# Stepwise substitutions in a minibinder against a Hyphomicrobium cupin

The target is a cupin domain-containing protein from Hyphomicrobium sp.

Target sequence: MNIHDVSTLLDAMPVAHVTPDMSEGDAIDCMRVLGTFQGCLMGLVHFHGQTGWERHAGGDEMLFILEGETELTQLTPDGEIQKTARKGDVVQIPAGVWHSQRTLSPVKLMFLTVSEGSEGRATRPTGP

Starting minibinder: NEYVEKIIPLLVKYLQENNDSEEIIDYVQSTLKEMAKVMKNKELSEEEKSEALEQIYKDLMEFIESQ

Folding the sequences together gives this model.
Amino acid sequence: MNIHDVSTLLDAMPVAHVTPDMSEGDAIDCMRVLGTFQGCLMGLVHFHGQTGWERHAGGDEMLFILEGETELTQLTPDGEIQKTARKGDVVQIPAGVWHSQRTLSPVKLMFLTVSEGSEGRATRPTGP
Amino acid sequence: NEYVEKIIPLLVKYLQENNDSEEIIDYVQSTLKEMAKVMKNKELSEEEKSEALEQIYKDLMEFIESQ
């Protein structure tokens, strides 16, 4: 049985300043791994900026926002949905859906993400 | 990179099989940091990065097999 003091761990993580074209090495370097949950990688990030676009074909993603405020953009067949999440919110992102974040303040979050089948793009994906 | 695409699924699988071990979680985190350090090293050519990542993959395979 593992107990993770998420608040203490996140407080020890310096803010990573992110851009849409950040390298994969920078992305790996930003996270703190806690373990797995039901096939998802479970981890922590502390960041500020604009992410690139991601999708996770292998399953839904969960983000738990522990600090800060972030604008999430999700692409749909009919356009896009844009919503703001903040401290105390849980974000559920459907499998295979392109999404990105623009933080309004530095964000501390816990993620559950299926790494299998994940893709990233620096620029807004086009096409179906 | 070819070896990043091999290392990550292997780390996740190993972590799933040993999810209650703080030692293994720390090992996985250390491996991820080592990978990131190689990938970010501007003094390495792309070939040198690939060779270093290949060595990380081989060391990981040996470690898993020794458990």

Every structure and outcome here is a computational prediction, and none rests on a binding measurement.

## Step 1: Ile8Phe

Ile8Phe is predicted to be tolerated. In the binder's first helix, Ile8 only grazes target Ser115, whereas the larger phenylalanine reaches the hydrophobic side chains of target Ile28 and Met31. Binder Gln16 also gains a hydrogen bond to the backbone of target Gly39. These additions bring no net benefit, and the starting design remains the current lead.

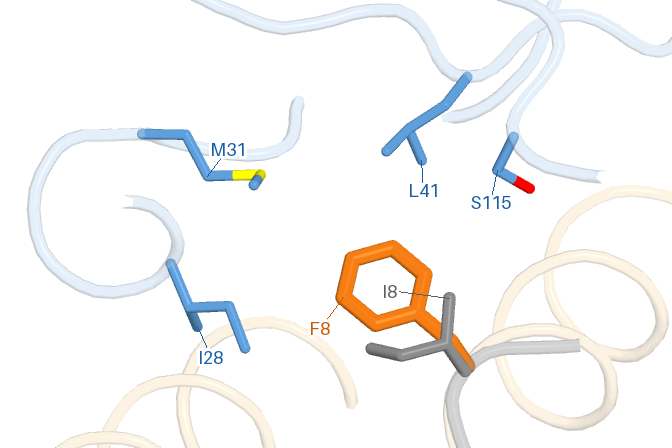
Ile8Phe near target Ile28, Met31, Leu41 and Ser115, with the old side chain in gray, the new one in orange and target residues in blue. These views use one predicted model apiece and draw its polar contacts as dashes; the text goes by what most predictions agree on, which may be fewer bonds.

## Step 2: Ile25Phe

Ile25Phe is predicted to impair binding severely. Ile25, in the binder's second helix, rests against Leu34 on a target strand. The variant cannot be placed reliably on the target, so its contacts are unknown, though the ring may be too bulky for this spot. Ile25 stays.

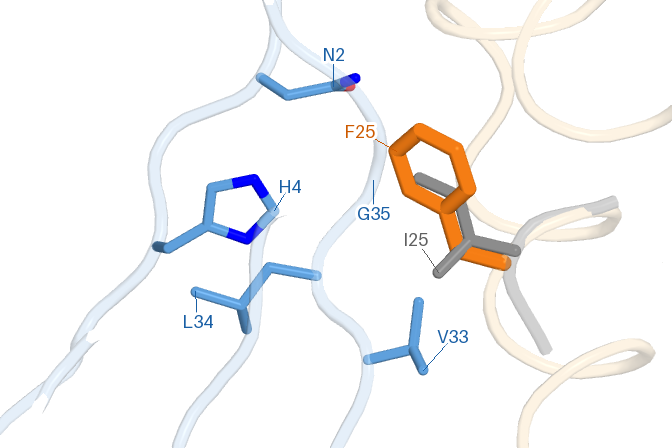
Ile25Phe with target Asn2, His4, Val33, Leu34 and Gly35.

## Step 3: Val12Ile

Val12Ile leaves predicted binding about the same. Valine, in the first helix, lightly brushes target Thr36 and Ser115, and isoleucine adds only a faint touch on target Leu41. The extra carbon seems to fit without making firm contact, and the substitution is not kept.

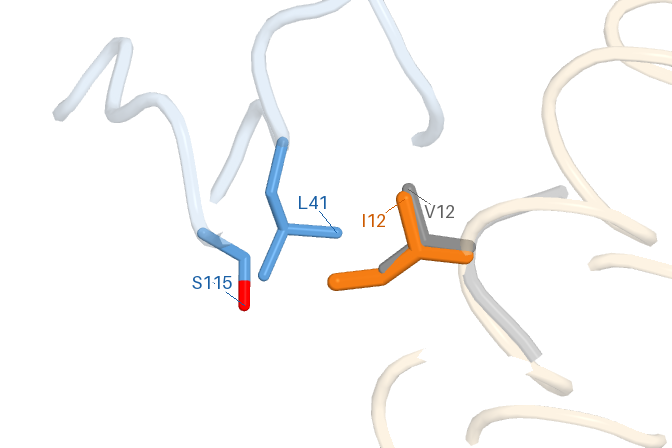
Val12Ile beside target Leu41 and Ser115.

## Step 4: Met39Leu

Met39Leu outperforms the starting design in silico by a wide margin. From the second helix, methionine lies against Glu24, Gly25 and Ile28 of a target helix, while the shorter leucine meets only Glu24 and Gly25.

Other contacts shift too. Binder Val4 and the backbone of binder Asn1 now engage target Glu24, and binder Val12 settles against target Leu41. Binder Asn19 loses its hydrogen bonds to target Asn2 and Thr36, and binder Gln29 stops leaning on target Arg32. A more compact, less flexible side chain may let the whole binder seat better. This variant becomes the current lead.

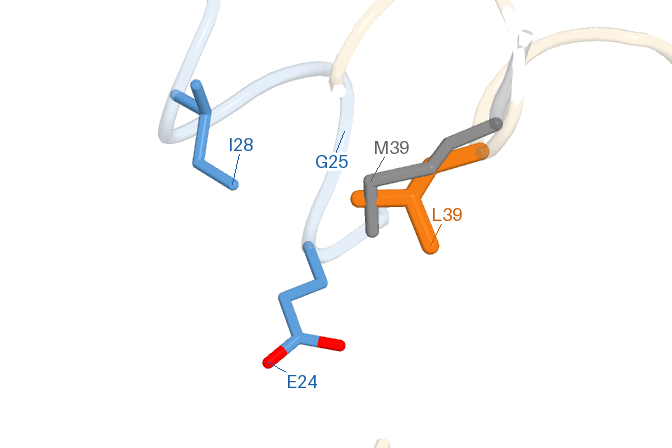
Met39Leu with target Glu24, Gly25 and Ile28.

## Step 5: Ile8Gln

With Ile8Gln, predicted binding is weaker. In the current lead, Ile8 sits at the edge of contact with target Ile28 and Ser115, and glutamine keeps only the light touch on Ile28. A polar amide is probably a poor neighbor for that hydrophobic residue, or it may support the binder's own core less well. Isoleucine is retained.

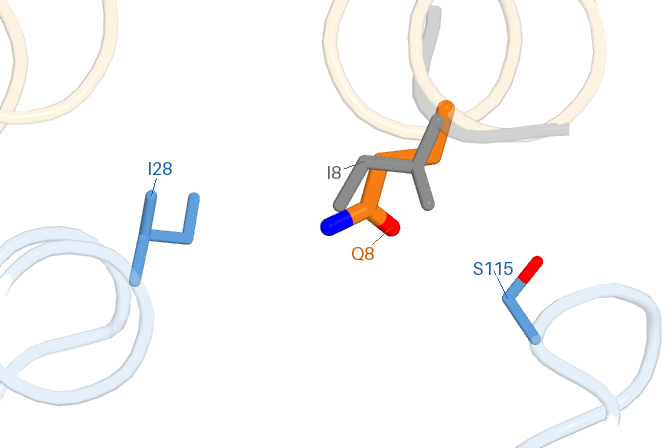
Ile8Gln near target Ile28 and Ser115.

## Step 6: Gln16Glu

Gln16Glu makes little difference in silico. Both side chains reach from the first helix to lie against target Thr36, and glutamate also accepts a hydrogen bond from the backbone of target Gly39. Meanwhile, binder Ile25 loses contact with target Gly35. That loss, or the cost of stripping water from a charged group, may offset the new bond. The current lead is unchanged.

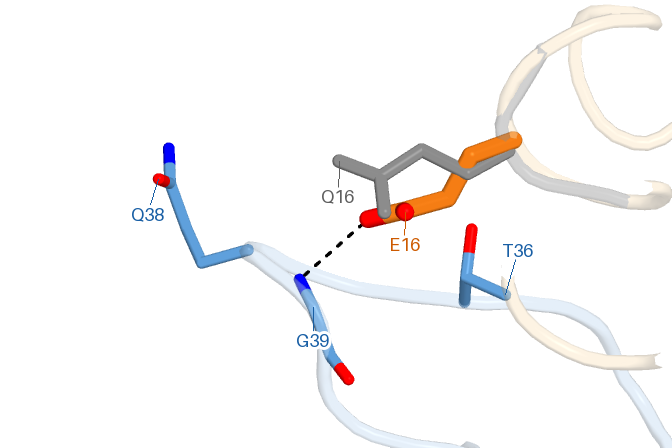
Gln16Glu with target Thr36, Gln38 and Gly39.

## Step 7: Lys40Ala

Lys40Ala is predicted to be damaging. Lys40, in the second helix, lies along target Gly25 and Asp26 and forms salt bridges with target Asp26 and Asp29. Alanine has neither the reach nor the charge to do this and makes no lasting contact, while binder Leu32 slips off target Met31. The acidic face of the target helix appears to need its positive partner, so lysine stays.

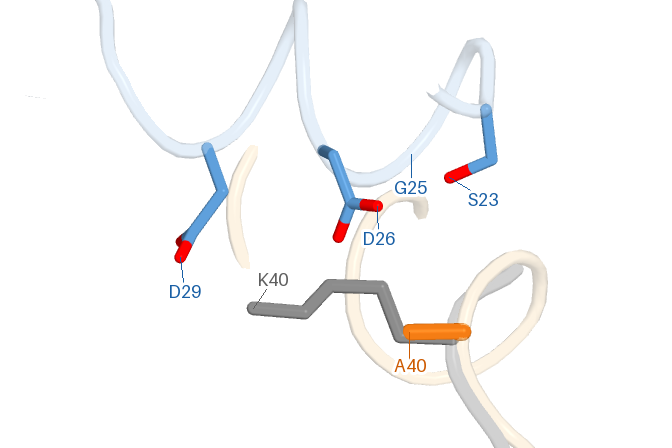
Lys40Ala opposite target Ser23, Gly25, Asp26 and Asp29.

## Step 8: Asp20Asn

Asp20Asn is predicted to be neutral. In the loop after the first helix, Asp20 touches target Gly35 and Thr36. It hydrogen-bonds to the side chain and backbone of Thr36, and through its own backbone to target Asn2. The similarly shaped asparagine preserves these bonds, suggesting that geometry matters more here than charge.

Asparagine packs less against Thr36, and elsewhere binder Gln29 regains target Arg32 while binder Val28 loses target Val33. The substitution is not carried forward.

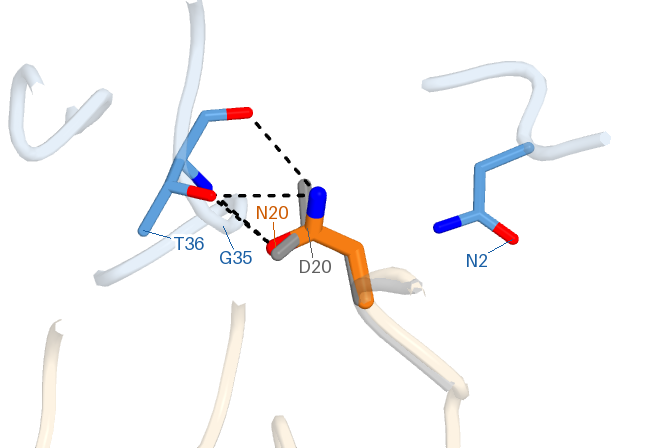
Asp20Asn with target Asn2, Gly35 and Thr36.

## Step 9: Leu32Tyr

Leu32Tyr badly underperforms the current lead in silico. Leu32, in the second helix, nestles against target Ile28 and Met31. Tyrosine keeps these partners and extends to target Val33, but binder Val28 loses its own contact with Val33. The ring may crowd its neighbor or put a hydroxyl in hydrophobic surroundings, so touching more of the target need not mean fitting it better. Leucine remains.

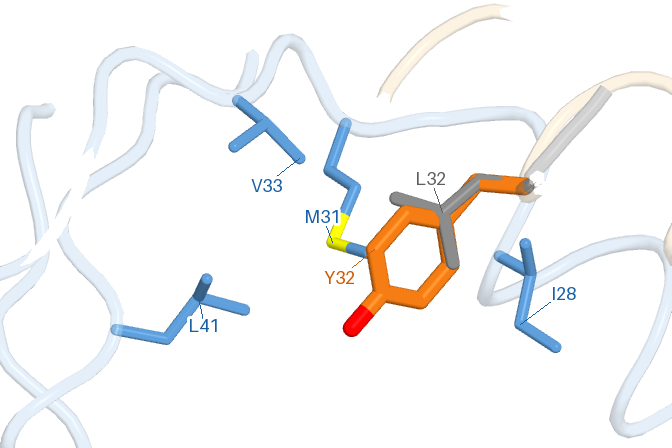
Leu32Tyr among target Ile28, Met31, Val33 and Leu41.

## Step 10: Ile25Met

Predicted binding is much weaker with Ile25Met. Isoleucine covers target Leu34 and Gly35, whereas methionine shifts along the strand to Val33 and Leu34. Binder Asn19 takes over from Asp20 in bonding to target Asn2, and binder Leu32 reaches target Val33. The contacts of binder Asn1 with target Glu24 and of binder Val12 with target Leu41 disappear.

Since phenylalanine also fared poorly, the site seems to favor isoleucine's compact, branched shape over hydrophobicity alone. The variant is set aside.

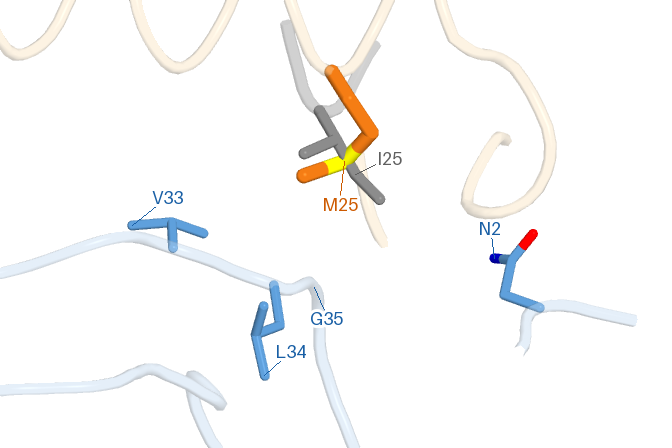
Ile25Met with target Asn2, Val33, Leu34 and Gly35.

## Step 11: Val28Ile

Val28Ile is predicted to be highly damaging. Binder Val28, in the second helix, sits against target Val33, but isoleucine holds no stable contact despite being larger. Binder Val4 leaves target Glu24, and binder Asp20 loses target Asn2 and Gly35, as binder Asn19 picks up hydrogen bonds to target Asn2 and Thr36. The added carbon may be enough to disturb a snug fit and shift the loop. Valine is kept.

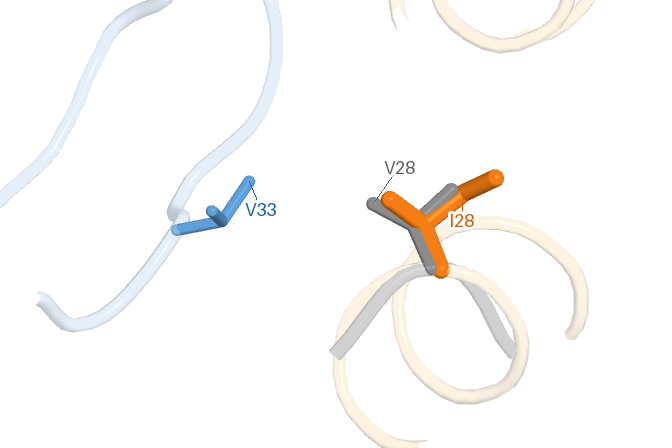
Binder Val28Ile next to target Val33.

## Step 12: Ile8Phe

Ile8Phe, now made alongside Leu39, is predicted to impair binding sharply. Where isoleucine skims target Ile28 and Ser115, the ring presses on target Met31, Leu41 and Ser115. Binder Val12 loses Leu41, and the binder loop again trades Asp20's contacts with target Asn2 and Gly35 for hydrogen bonds from Asn19.

The same substitution was harmless in step 1, so the fit that came with Leu39 may leave less room for a ring. The current lead keeps Ile8.

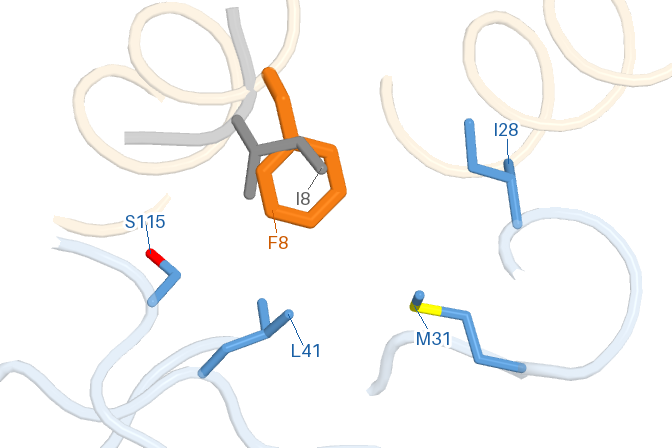
Ile8Phe with target Ile28, Met31, Leu41 and Ser115.

## Step 13: Glu43Ser

Glu43Ser has essentially no effect on predicted binding. The position lies in a binder loop beyond the second helix, where neither residue makes sustained contact with the target. That probably explains why removing the charge matters so little. The substitution is not adopted.

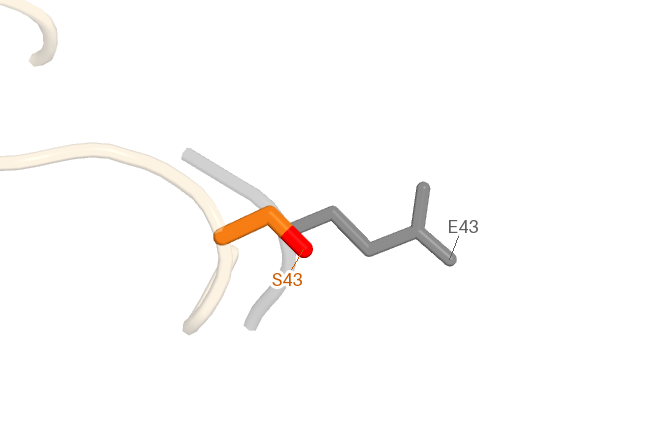
Glu43Ser, with no target residue close enough to be drawn.

## Step 14: Val12Tyr

Val12Tyr falls far behind the current lead in silico. Valine rests on target Leu41, and tyrosine touches both Leu41 and target Ser115. In the second helix, however, binder Ile25 loses target Gly35 and binder Leu32 loses target Met31. Isoleucine was tolerated here in the starting design, but an aromatic ring may be large enough to prop the surfaces apart. Val12 stays.

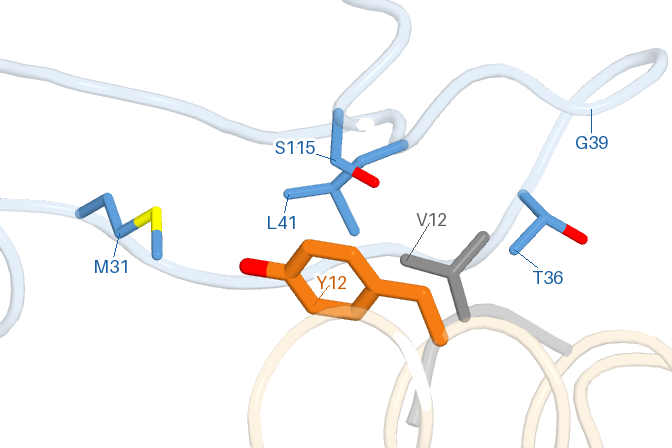
Val12Tyr among target Met31, Thr36, Gly39, Leu41 and Ser115.

## Step 15: Pro9Val

With Pro9Val, predicted binding is stronger. Pro9, in the first helix, meets Glu116 in a target loop, and valine contacts both Ser115 and Glu116. Binder Glu5 also gains a hydrogen bond to the backbone of target Gly117. Valine restores the backbone NH that proline lacks, which may let the helix form more regularly and lie closer to this loop. This variant is the new current lead.

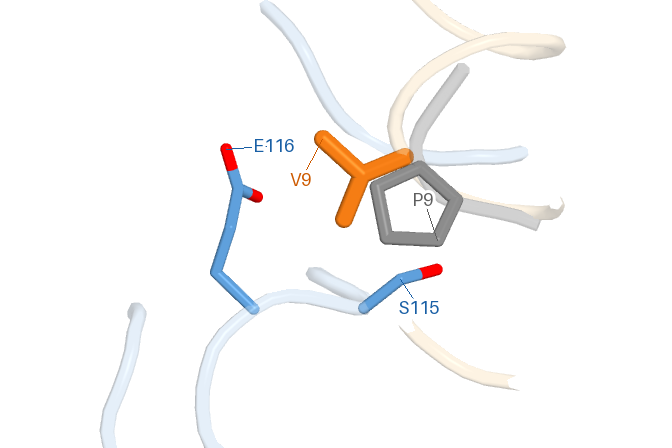
Pro9Val beside target Ser115 and Glu116.

## Step 16: Lys40Leu

Lys40Leu is predicted to weaken binding drastically. Leucine cannot replace lysine's salt bridges to target Asp26 and Asp29, and no dependable binding arrangement emerges for the variant. Together with the alanine result, this suggests that the positive charge matters, and that hydrophobic bulk beside the aspartates is worse than a small side chain. Lys40 is retained.

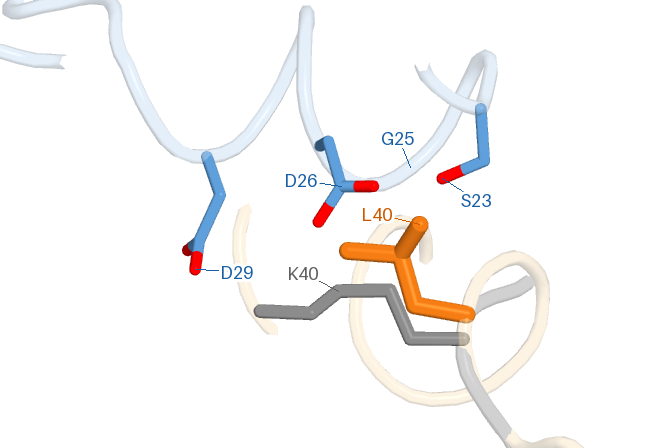
Lys40Leu near target Ser23, Gly25, Asp26 and Asp29, with the variant laid onto the earlier design's pose.

## Step 17: Thr31Val

Thr31Val is predicted to be tolerated, without any gain. It swaps a hydroxyl for a methyl at a second-helix position where neither residue consistently meets the target. Binder Val4 loses contact with target Glu24, and binder Leu15 with target Gly35, at no apparent cost. The current lead stands.

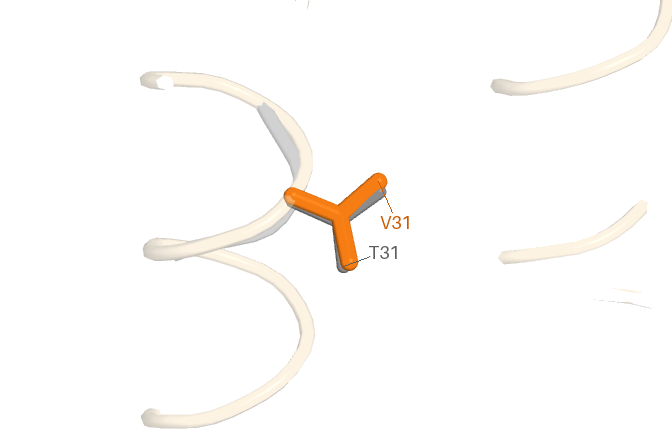
Binder Thr31Val, with no target residue near enough to show.

## Step 18: Ile25Tyr

Ile25Tyr underperforms heavily in silico. Isoleucine's contacts with target Leu34 and Gly35 vanish as the binder adopts a different pose, in which tyrosine lies against target Arg32 and hydrogen-bonds to the backbone of target Met31. As with phenylalanine and methionine, the likely problem is a side chain that does not fit isoleucine's place on the strand. The substitution is dropped.

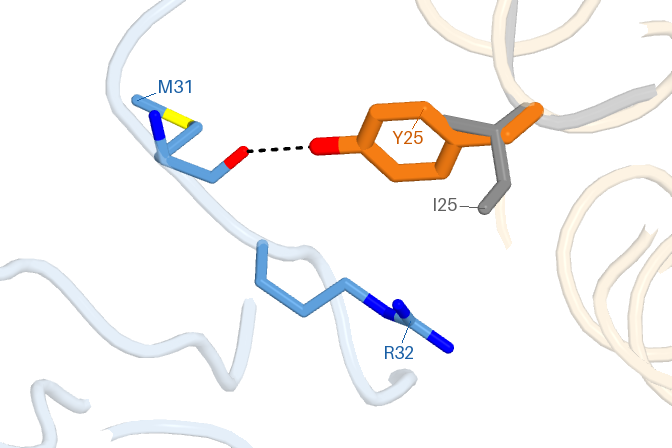
Ile25Tyr with target Met31 and Arg32, with the old binder laid onto the new pose.

## Step 19: Asp20Thr

Asp20Thr is predicted to be very damaging. Aspartate's hydrogen bonds to target Asn2 and Thr36 are lost, and threonine only glances off target Asn2 and Leu34. A new contact between binder Val12 and target Thr36 does not compensate. Unlike asparagine, threonine branches right beside the backbone and has less polar reach, which may spoil both the loop's shape and its bonding. Asp20 stays.

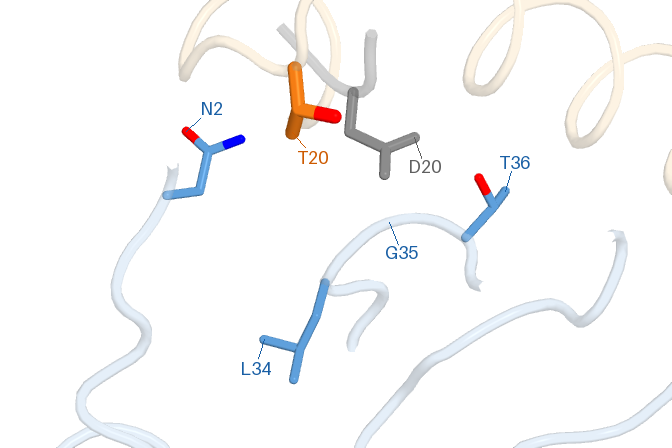
Asp20Thr with target Asn2, Leu34, Gly35 and Thr36.

## The final design: Pro9Val/Met39Leu

The best design overall carries Pro9Val/Met39Leu. It has a confidently modelled interface and far stronger predicted binding than the starting design.

Final minibinder: NEYVEKIIVLLVKYLQENNDSEEIIDYVQSTLKEMAKVLKNKELSEEEKSEALEQIYKDLMEFIESQ

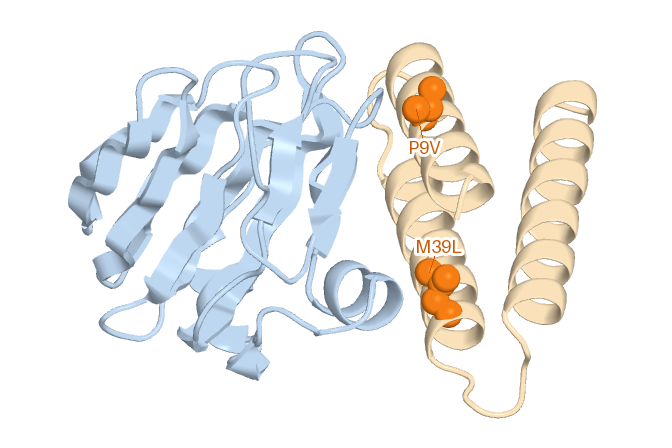
The final complex, with the target in pale blue, the binder in pale orange and the side chains that differ from the start as orange spheres.

## What this target wants from a binder

The predictions favor closely fitted aliphatic side chains across the middle of the interface. Binder Ile25 covers target Leu34 and Gly35, binder Val28 meets target Val33, binder Leu32 sits on target Ile28 and Met31, and binder Val12 rests on target Leu41. In the first helix, they prefer isoleucine at position 8 and valine over proline at position 9, facing the target loop around Ser115.

Against the target's acidic helix, the predictions favor leucine over methionine at binder position 39, and lysine at position 40 to pair with target Asp26 and Asp29. In the binder loop, position 20 suits aspartate or asparagine, either of which hydrogen-bonds to target Asn2 and Thr36. Binder Gln29 bonds to the backbone of target Met31 and Val33, and binder Ala36 lies against the target helix, though neither was varied. Binder positions 16, 31 and 43 accept the substitutions tried without benefit.

The predictions argue against aromatic rings at binder positions 12, 25 and 32, and at position 8 once Leu39 is present. They also disfavor glutamine at 8, threonine at 20, methionine at 25, isoleucine at 28 and an uncharged alanine or leucine at 40. A larger side chain that reaches new target residues often costs contacts elsewhere, so the fit of the whole interface is the better guide.